Researcher: The starting design is a nanobody against a cupin domain-containing protein from Bacteroidota.

Target: MAYRGKRISNPVNKQTIEFVTTAKESDGRMLEMISTWQPHSPKPVEHYHPSQEEVFTVLEGELSVKVSGRQYTLSKGESIHLDAATVHSMWNNSATPVVANWKVFPARRTEYLLEAGMTMAAEGKLNQKGVPSLLRGLMLARKYRKEFRLHRPPYIIQGIVFFLLSPLALFNERFSKHNS

Starting nanobody: QVQLQESGGGLVQAGGSLRLSCTTSGFTFDSYTKSWFRQAPGEEREFVGAIYRSTGYTDYADSVKGRFTISRDNAKNTFYLQMNSLKTEDTAVYYCAATSGLFGILRLPESWDYWGQGTQVTVSS

Co-folded model of the target and the binder:
């Protein structure tokens, strides 16, 4: 559960997040965080948020951003706004840490998604690109489909694969704690 | 044809308040993120603040946080800049702007597709 000042870390993508304004504090209107990427963080898979906007403001260092297929570098004091459904990814390609303010509108369940990702990283359930196993990944993608979607494969294909694997997903749920 | 027009500029004493309006036409009001910029003589245009299309959330430059408020009236296709506790350094030509772009670097004027003509705000001591 997120609270003001709570820090979560993902050693796979070298990212630390500190919660500044939680969904509860903003009545669901916004989630605000400070995100730090350590030097030479791996470039993550591209994704989008179907119904949420984001604003990143660089506080320290240089943030590498890929947005709609183009790569940019943001320096201290620069902000980027991402509209809903904009495909993007972010990382630190430099030799010094990057610190950014990160706001998400509306908050939805994004804080729970981020905490789930950190838990999987801590439990060794992510590969070097920060991707979980197929079954675990599909279940999380379905649970948080309103907050987060992978850019590839196309979303309808993701849904078809999940539907075809539904019996196995239910069986696995009975014998494991894959939801956390 | 897209049009933005500022109004409400004028002379005001330091510590006073002023409300600017930006009336828009030629686009679907809710489909655009809107902003205010200002330009003092001899300076580059400076970001003042923005109101995001989907949520109505607002963001502000540090120099105006707590003193300026952006709001909108969708029925009138108009958005506003309420300026309180005005200082002489707030003297500038104020511009409203809008973008339909999927992303943009907010502080850069190039991120904004459409601009108003500007309205003068003068804050006297």
């Amino acid at each position: 559960m997120a609270y003001r000042g709570k820090r979560i870390s993902n050693p796979v993508n070298k990212q630390t997040i500190e919660f500044v304004t939680t969904a509860k504090e903003s009545d669901g209107r916004m989630l605000e965080m400070i995100s730090t990427w350590q030097p030479h963080s791996p470039k993550p898979v591209e994704h989008y948020h179907p119904s949420q906007e984001e604003v990143f403001t660089v506080l320290e260092g240089e943030l590498s951003v890929k947005v709609s297929g183009r790569q940019y570098t943001l320096s201290k004091g620069e902000s980027i706004h991402l509209d809903a459904a904009t495909v993007h990814s972010m990382w630190n390609n430099s030799a010094t840490p990057v610190v950014a303010n990160w706001k998400v509108f509306p908050a939805r369940r994004t804080e729970y998604l981020l905490e789930a990702g950190m838990t999987m990283a801590a439990e060794g359930k992510l590969n070097q690109k920060g991707v979980p196993s197929l079954l675990r990944g599909l279940m999380l993608a379905r649970k948080y489909r309103k907050e987060f979607r992978l850019h590839r494969p196309p979303y309808i294909i993701q849904g078809i694969v999940f539907f075809l694997l539904s019996p196995l997903a239910l069986f696995n749920e009975r014998f494991s704690k894959h939801n956390s | 044809q897209v049009q933005l027009q500022e109004s409400g500029g004028g002379l005001v004493q330091a510590g006073g308040s002023l409300r600017l309006s930006c009336t828009t036409s030629g686009f679907t009001f809710d489909s655009y993120t809107k902003s205010w910029f200002r330009q003092a003589p001899g300076e580059e245009r400076e970001f003042v603040g923005a109101i995001y299309r989907s949520t109505g959330y607002t963001d502000y430059a540090d120099s105006v946080k707590g003193r300026f408020t952006i709001s909108r009236d969708n029925a009138k296709n108009t958005f506003y800049l309420q300026m309180n506790s005005l200082k002489t350094e707030d003297t500038a030509v104020y511009y409203c702007a809008a973008t339909s772009g999927l992303f943009g670097i907010l502080r850069l004027p190039e991120s904004w597709d459409y601009w108003g003509q500007g309205t003068q705000v003068t804050v006297s001591s």

How does it sit on the target?

Modeller: The structures and binding effects here are all predictions, and experiments might show something different. Numbering runs sequentially along each chain, with no antibody scheme.

The binder's CDR3 lies along a target strand, with L102, G104 and L106 pairing backbone to backbone with target D83, H81 and S79. Between them, binder F103 rests against target V67, Y72, L82 and T86, and binder I105 touches target L74. In CDR2, Y52 and Y57 cover a patch around target V55, H81 and F105, while binder R53, S54 and D59 make polar contacts with target D83, E53 and K103, respectively.

Researcher: Call the best design so far the template. Which binds more strongly, the G104I variant or the starting template?

Modeller: The variant is predicted to be far stronger and becomes the template. Binder position 104 keeps its backbone hydrogen bond to target H81. Neighbouring I105 gains contact with target I80, while binder T55 leaves target F105. Isoleucine adds no contact of its own, so I infer that replacing flexible glycine with a strand-favoring residue steadies the paired segment.

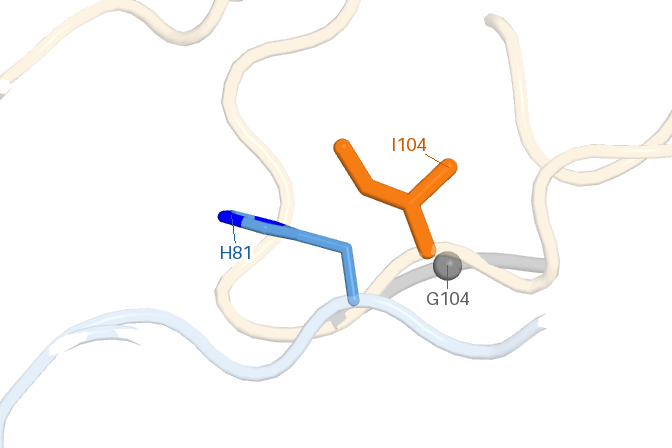
G104I beside target H81, with the old residue gray, the new one orange and the target blue. Each close-up shows one of several predicted models, with close polar atoms joined by dashes; the text counts only contacts that most of the models share.

Researcher: What's Y52M likely to do to binding?

Modeller: Likely nothing, by the prediction, so the template stays. Tyrosine touches target V55 and H81, and methionine keeps only H81. Binder Y57 picks up target V55 and K103, which may compensate, although binder D59 loses its salt bridge to K103.

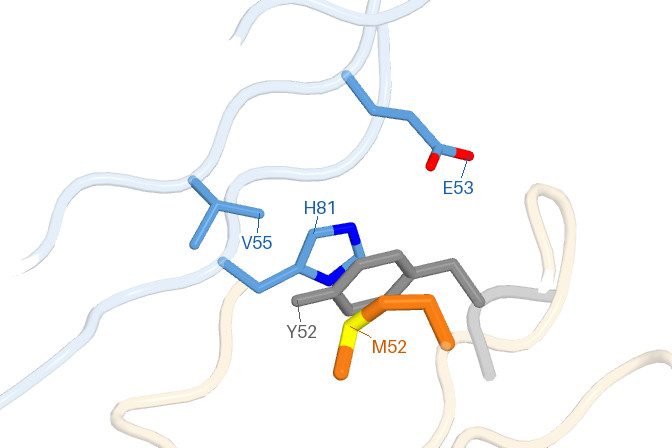
Y52M with target E53, V55 and H81.

Researcher: Is binding increased, decreased or unchanged by Y52Q with R53N?

Modeller: Decreased, in the prediction. Glutamine keeps target H81 and trades packing against V55 for a hydrogen bond to E53. Asparagine loses arginine's salt bridge to target D83 and finds no stable partner. Losing that charge pair could be costly, but the two mutations are not separated here.

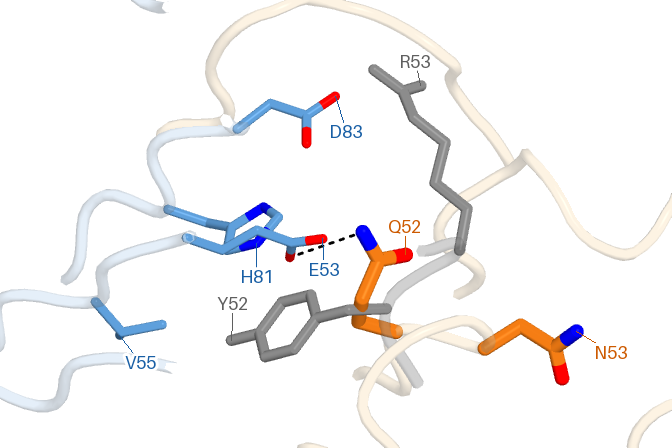
Y52Q and R53N with target E53, V55, H81 and D83.

Researcher: True or false: a variant with F103W and I104H binds about as well as the template.

Modeller: False; it is predicted to bind far worse. In the template, binder F103 touches target V67, S68 and Y72. Tryptophan drops S68 and adds target I80, L82 and T86, while histidine keeps the backbone bond to target H81 and also leans against it. The added contacts don't explain the decline, and either mutation could be responsible.

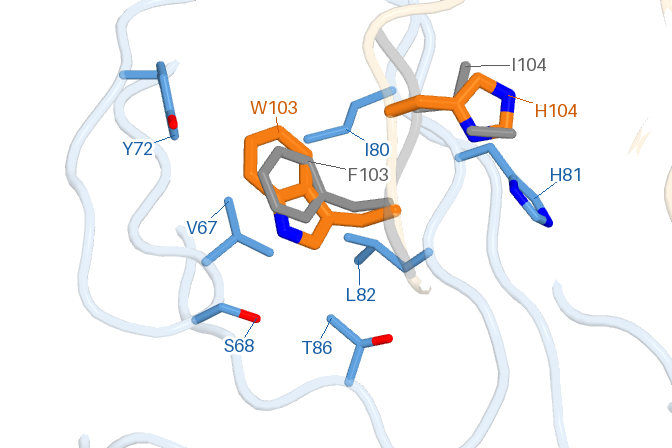
F103W and I104H with target V67, S68, Y72, I80, H81, L82 and T86.

Researcher: Give me a verdict on the predicted effect of F103E.

Modeller: Decline. Glutamate still touches target V67, but a hydrogen bond replaces the ring's packing against target Y72, and binder I105 loses target L74. A charged group probably suits this largely hydrophobic patch poorly.

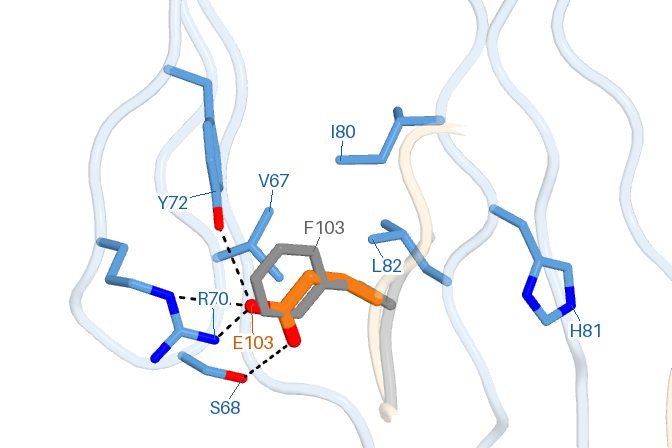
F103E among target residues including V67, S68, R70 and Y72.

Researcher: Rank F103I against the template. Which binds more strongly?

Modeller: The template, as modelled. Isoleucine reaches target V67, Y72 and I80, but the nanobody shifts, and binder L102 and I104 lose their backbone hydrogen bonds to target D83, T86 and H81. Hydrophobicity alone seems insufficient, and the flat ring may help align the loop.

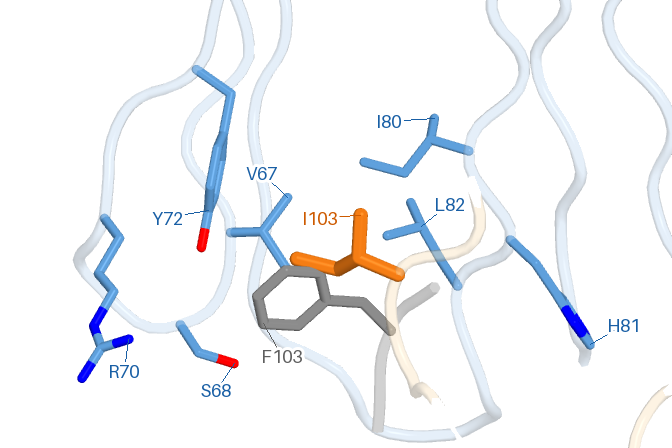
F103I among target residues including V67, Y72, I80 and H81.

Researcher: What should I expect from Y52S?

Modeller: Weaker predicted binding. Serine forms a hydrogen bond to target E53 but gives up both V55 and H81, and binder I105 leaves target L74. Since methionine is tolerated, this position probably needs enough bulk to cover target H81.

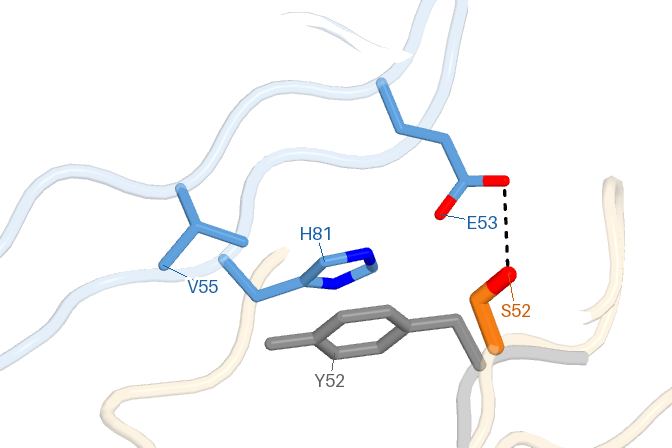
Y52S with target E53, V55 and H81.

Researcher: Classify binding with L106F: increased, decreased or unchanged?

Modeller: Computed binding is decreased. Leucine lies against target S79 and H81 and pairs with the S79 backbone. Phenylalanine retains only the H81 contact, so the likely cost is looser strand pairing.

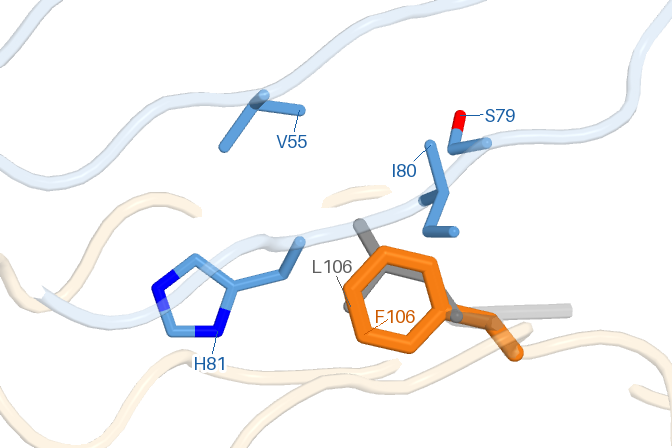
L106F with target V55, S79, I80 and H81.

Researcher: Suppose I claim that R53K with L106Y binds about as well as the template. True or false?

Modeller: True, in the prediction, and neither mutation is kept. Lysine preserves the salt bridge to target D83. Tyrosine, unlike phenylalanine, keeps the backbone bond to target S79, and its side chain can donate or accept a hydrogen bond, with one appearing to target H81. A ring at binder position 106 thus seems tolerable in this combination.

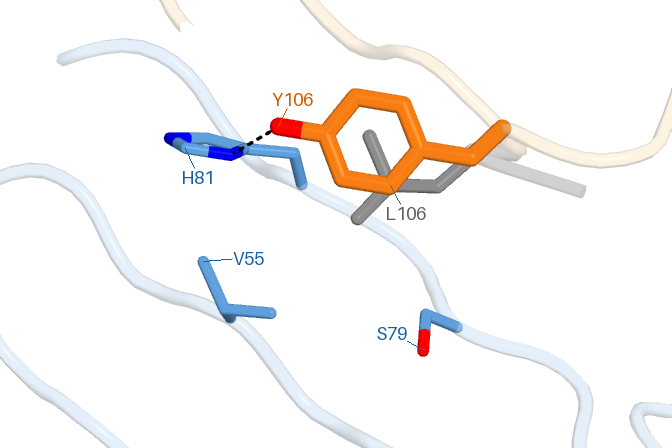
L106Y with target V55, S79 and H81.

Researcher: What is the predicted consequence of S54T?

Modeller: None. Both side chains carry a hydroxyl, and both residues hydrogen-bond to target E53. The salt bridge from binder D59 to target K103 disappears without evident cost. The template stays.

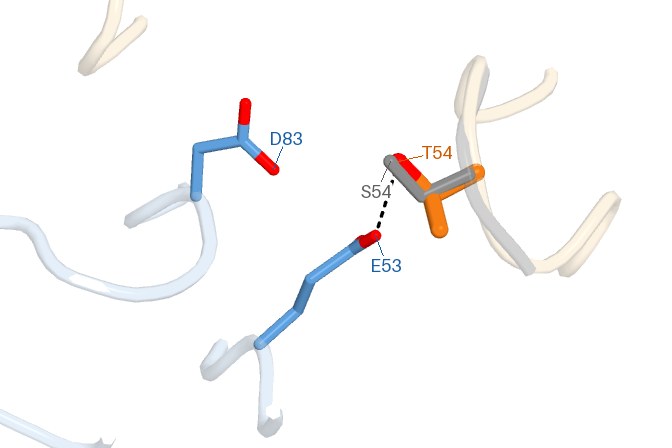
S54T with target E53 and D83.

Researcher: Which is stronger, the template or a variant with Y52M and R107Y?

Modeller: The template is predicted to bind more strongly. Methionine again loses target V55. Tyrosine exchanges arginine's hydrogen bond to the target G77 backbone for bonding and packing with target E78, and binder I105 loses target L74. Y52M alone makes little difference, which points to R107Y or to the combination.

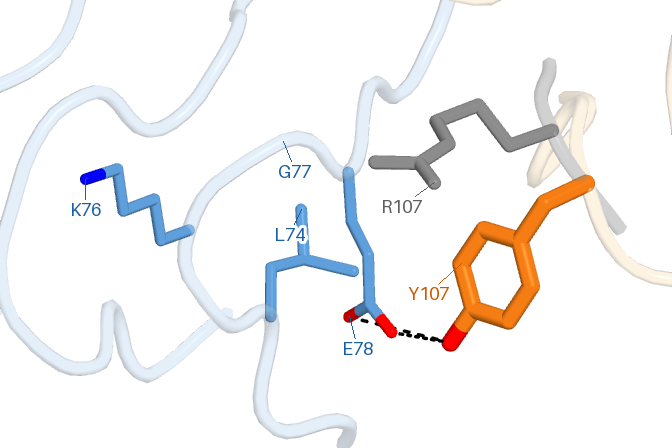
R107Y with target L74, K76, G77 and E78.

Researcher: What's L108R likely to do?

Modeller: It is predicted to enhance binding greatly, and it joins G104I in the template. Leucine has no lasting contact with the target, whereas arginine forms a salt bridge with target E78 and a hydrogen bond to the target T73 backbone. Its long, positive side chain appears to add an anchor at this end of CDR3. Binder L102 also gains packing against target T86, while the binder's D59 salt bridge goes.

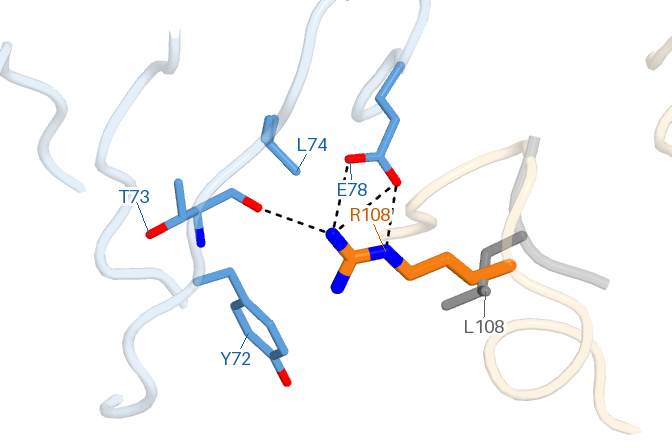
L108R with target Y72, T73, L74 and E78.

Researcher: Does Y57F leave binding increased, decreased or unchanged?

Modeller: Essentially unchanged in the prediction, so tyrosine stays. Either ring rests on target F105, suggesting that the hydroxyl contributes little.

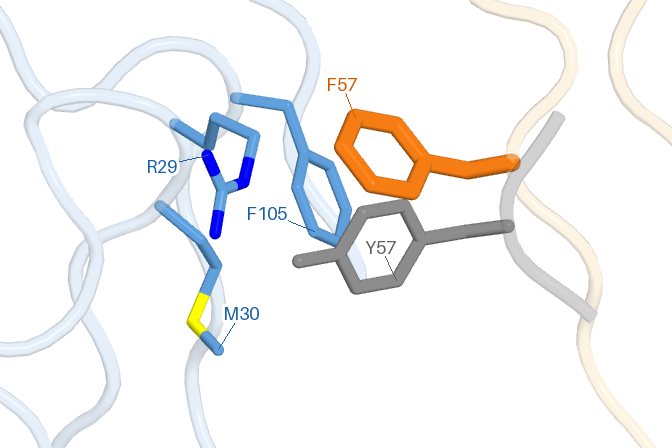
Y57F with target R29, M30 and F105.

Researcher: True or false: R108K and the template bind about equally.

Modeller: False; the variant is expected to bind worse. Lysine holds neither target T73 nor E78, and binder R107 loses its packing against target G77. Positive charge alone seems inadequate. Arginine's broad guanidinium group probably lets it engage both partners at once.

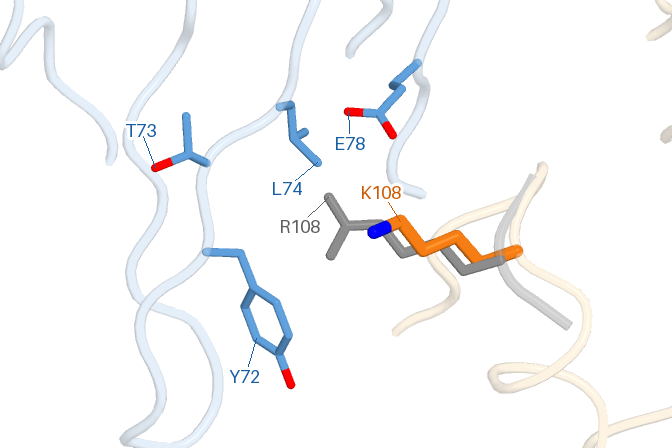
R108K with target Y72, T73, L74 and E78.

Researcher: A verdict on the modelled effect of Y57I with L106H?

Modeller: Decline. Isoleucine still touches target F105, and histidine keeps leucine's contacts with target S79 while adding H81. Binder R107 no longer lies against target G77, but the contacts offer no clear explanation, and neither mutation can be singled out.

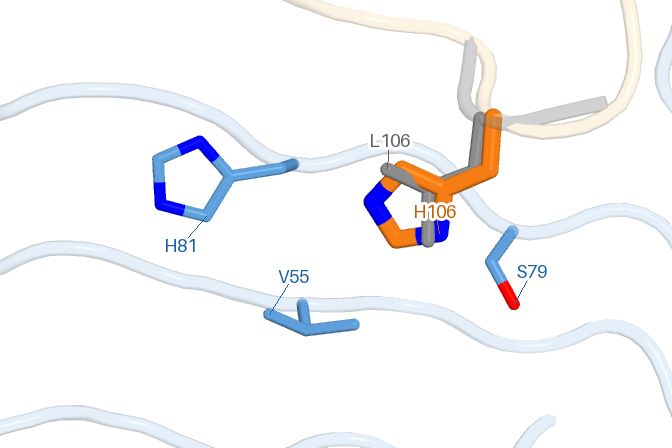
L106H with target V55, S79 and H81.

Researcher: How does F103L rank against the template?

Modeller: The template is predicted to be far stronger. Leucine keeps target V67 and Y72 and trades S68 for I80 and L82, while the binder L102 backbone loses its hydrogen bond to target T86. As with isoleucine, an aliphatic replacement seems to disturb neighbouring bonds, though that hardly accounts for so large a drop.

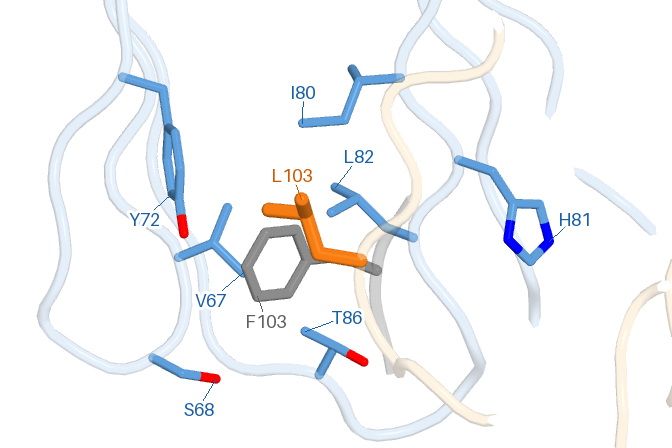
F103L among target residues including V67, S68, Y72 and T86.

Researcher: What are D30S and S54N likely to do together?

Modeller: Enhance binding, according to the prediction, and both enter the template. Asparagine keeps the hydrogen bond to target E53, packs against it, and adds a bond to target D83. Its amide plausibly bridges the two acids better than a short hydroxyl. Binder position 30, in CDR1, has no persistent target contact either way, but removing its charge could matter indirectly, so the gain belongs to the pair.

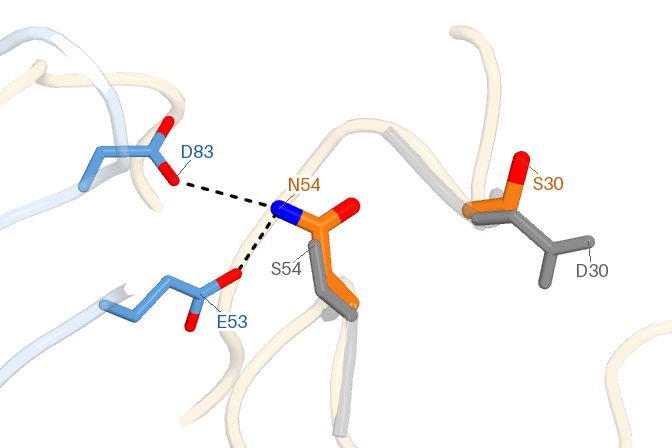
S54N and D30S, with target E53 and D83.

Researcher: How would you classify L102P: binding increased, decreased or unchanged?

Modeller: About unchanged, as computed, so leucine stays. Proline preserves the backbone hydrogen bonds to target D83 and T86 and adds packing against T86. This position appears to work mainly through its backbone carbonyl, which proline retains.

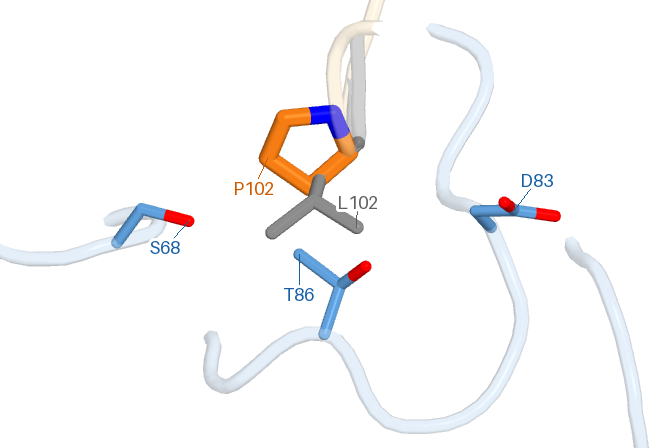
L102P with target S68, D83 and T86.

Researcher: Which design ranks best overall?

Modeller: The one carrying D30S, S54N, G104I and L108R. It is predicted to bind far better than the start, and its interface is modelled with confidence.

Final nanobody: QVQLQESGGGLVQAGGSLRLSCTTSGFTFSSYTKSWFRQAPGEEREFVGAIYRNTGYTDYADSVKGRFTISRDNAKNTFYLQMNSLKTEDTAVYYCAATSGLFIILRRPESWDYWGQGTQVTVSS

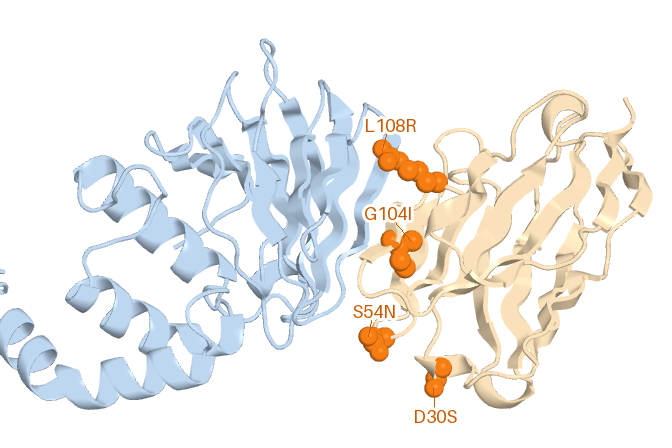
The final complex, with the target pale blue, the binder pale orange and the side chains that differ from the start as orange spheres.

Researcher: What does this target want from a binder?

Modeller: The predictions favor a CDR3 whose backbone pairs with target S79, H81 and D83, with isoleucine rather than glycine at binder position 104. They favor phenylalanine at 103 against target V67 and Y72, hydrophobic binder I105 beside it, and arginines at 107 and 108, the first for target G77 and the second for target T73 and E78. Leucine suits binder position 106, with tyrosine tolerated alongside R53K.

In CDR2, they favor a bulky, largely nonpolar side chain at 52, an aromatic ring at 57, and a positive charge at 53 facing target D83. Asparagine at binder position 54, tried only with D30S, suits target E53 and D83. The binder's D59 salt bridge looks dispensable.

They argue against glutamate or branched aliphatic residues at binder position 103, serine at 52, phenylalanine at 106 and lysine at 108. Extra side-chain contacts appear to be a poor trade for the backbone hydrogen bonds that hold CDR3 along the target strand.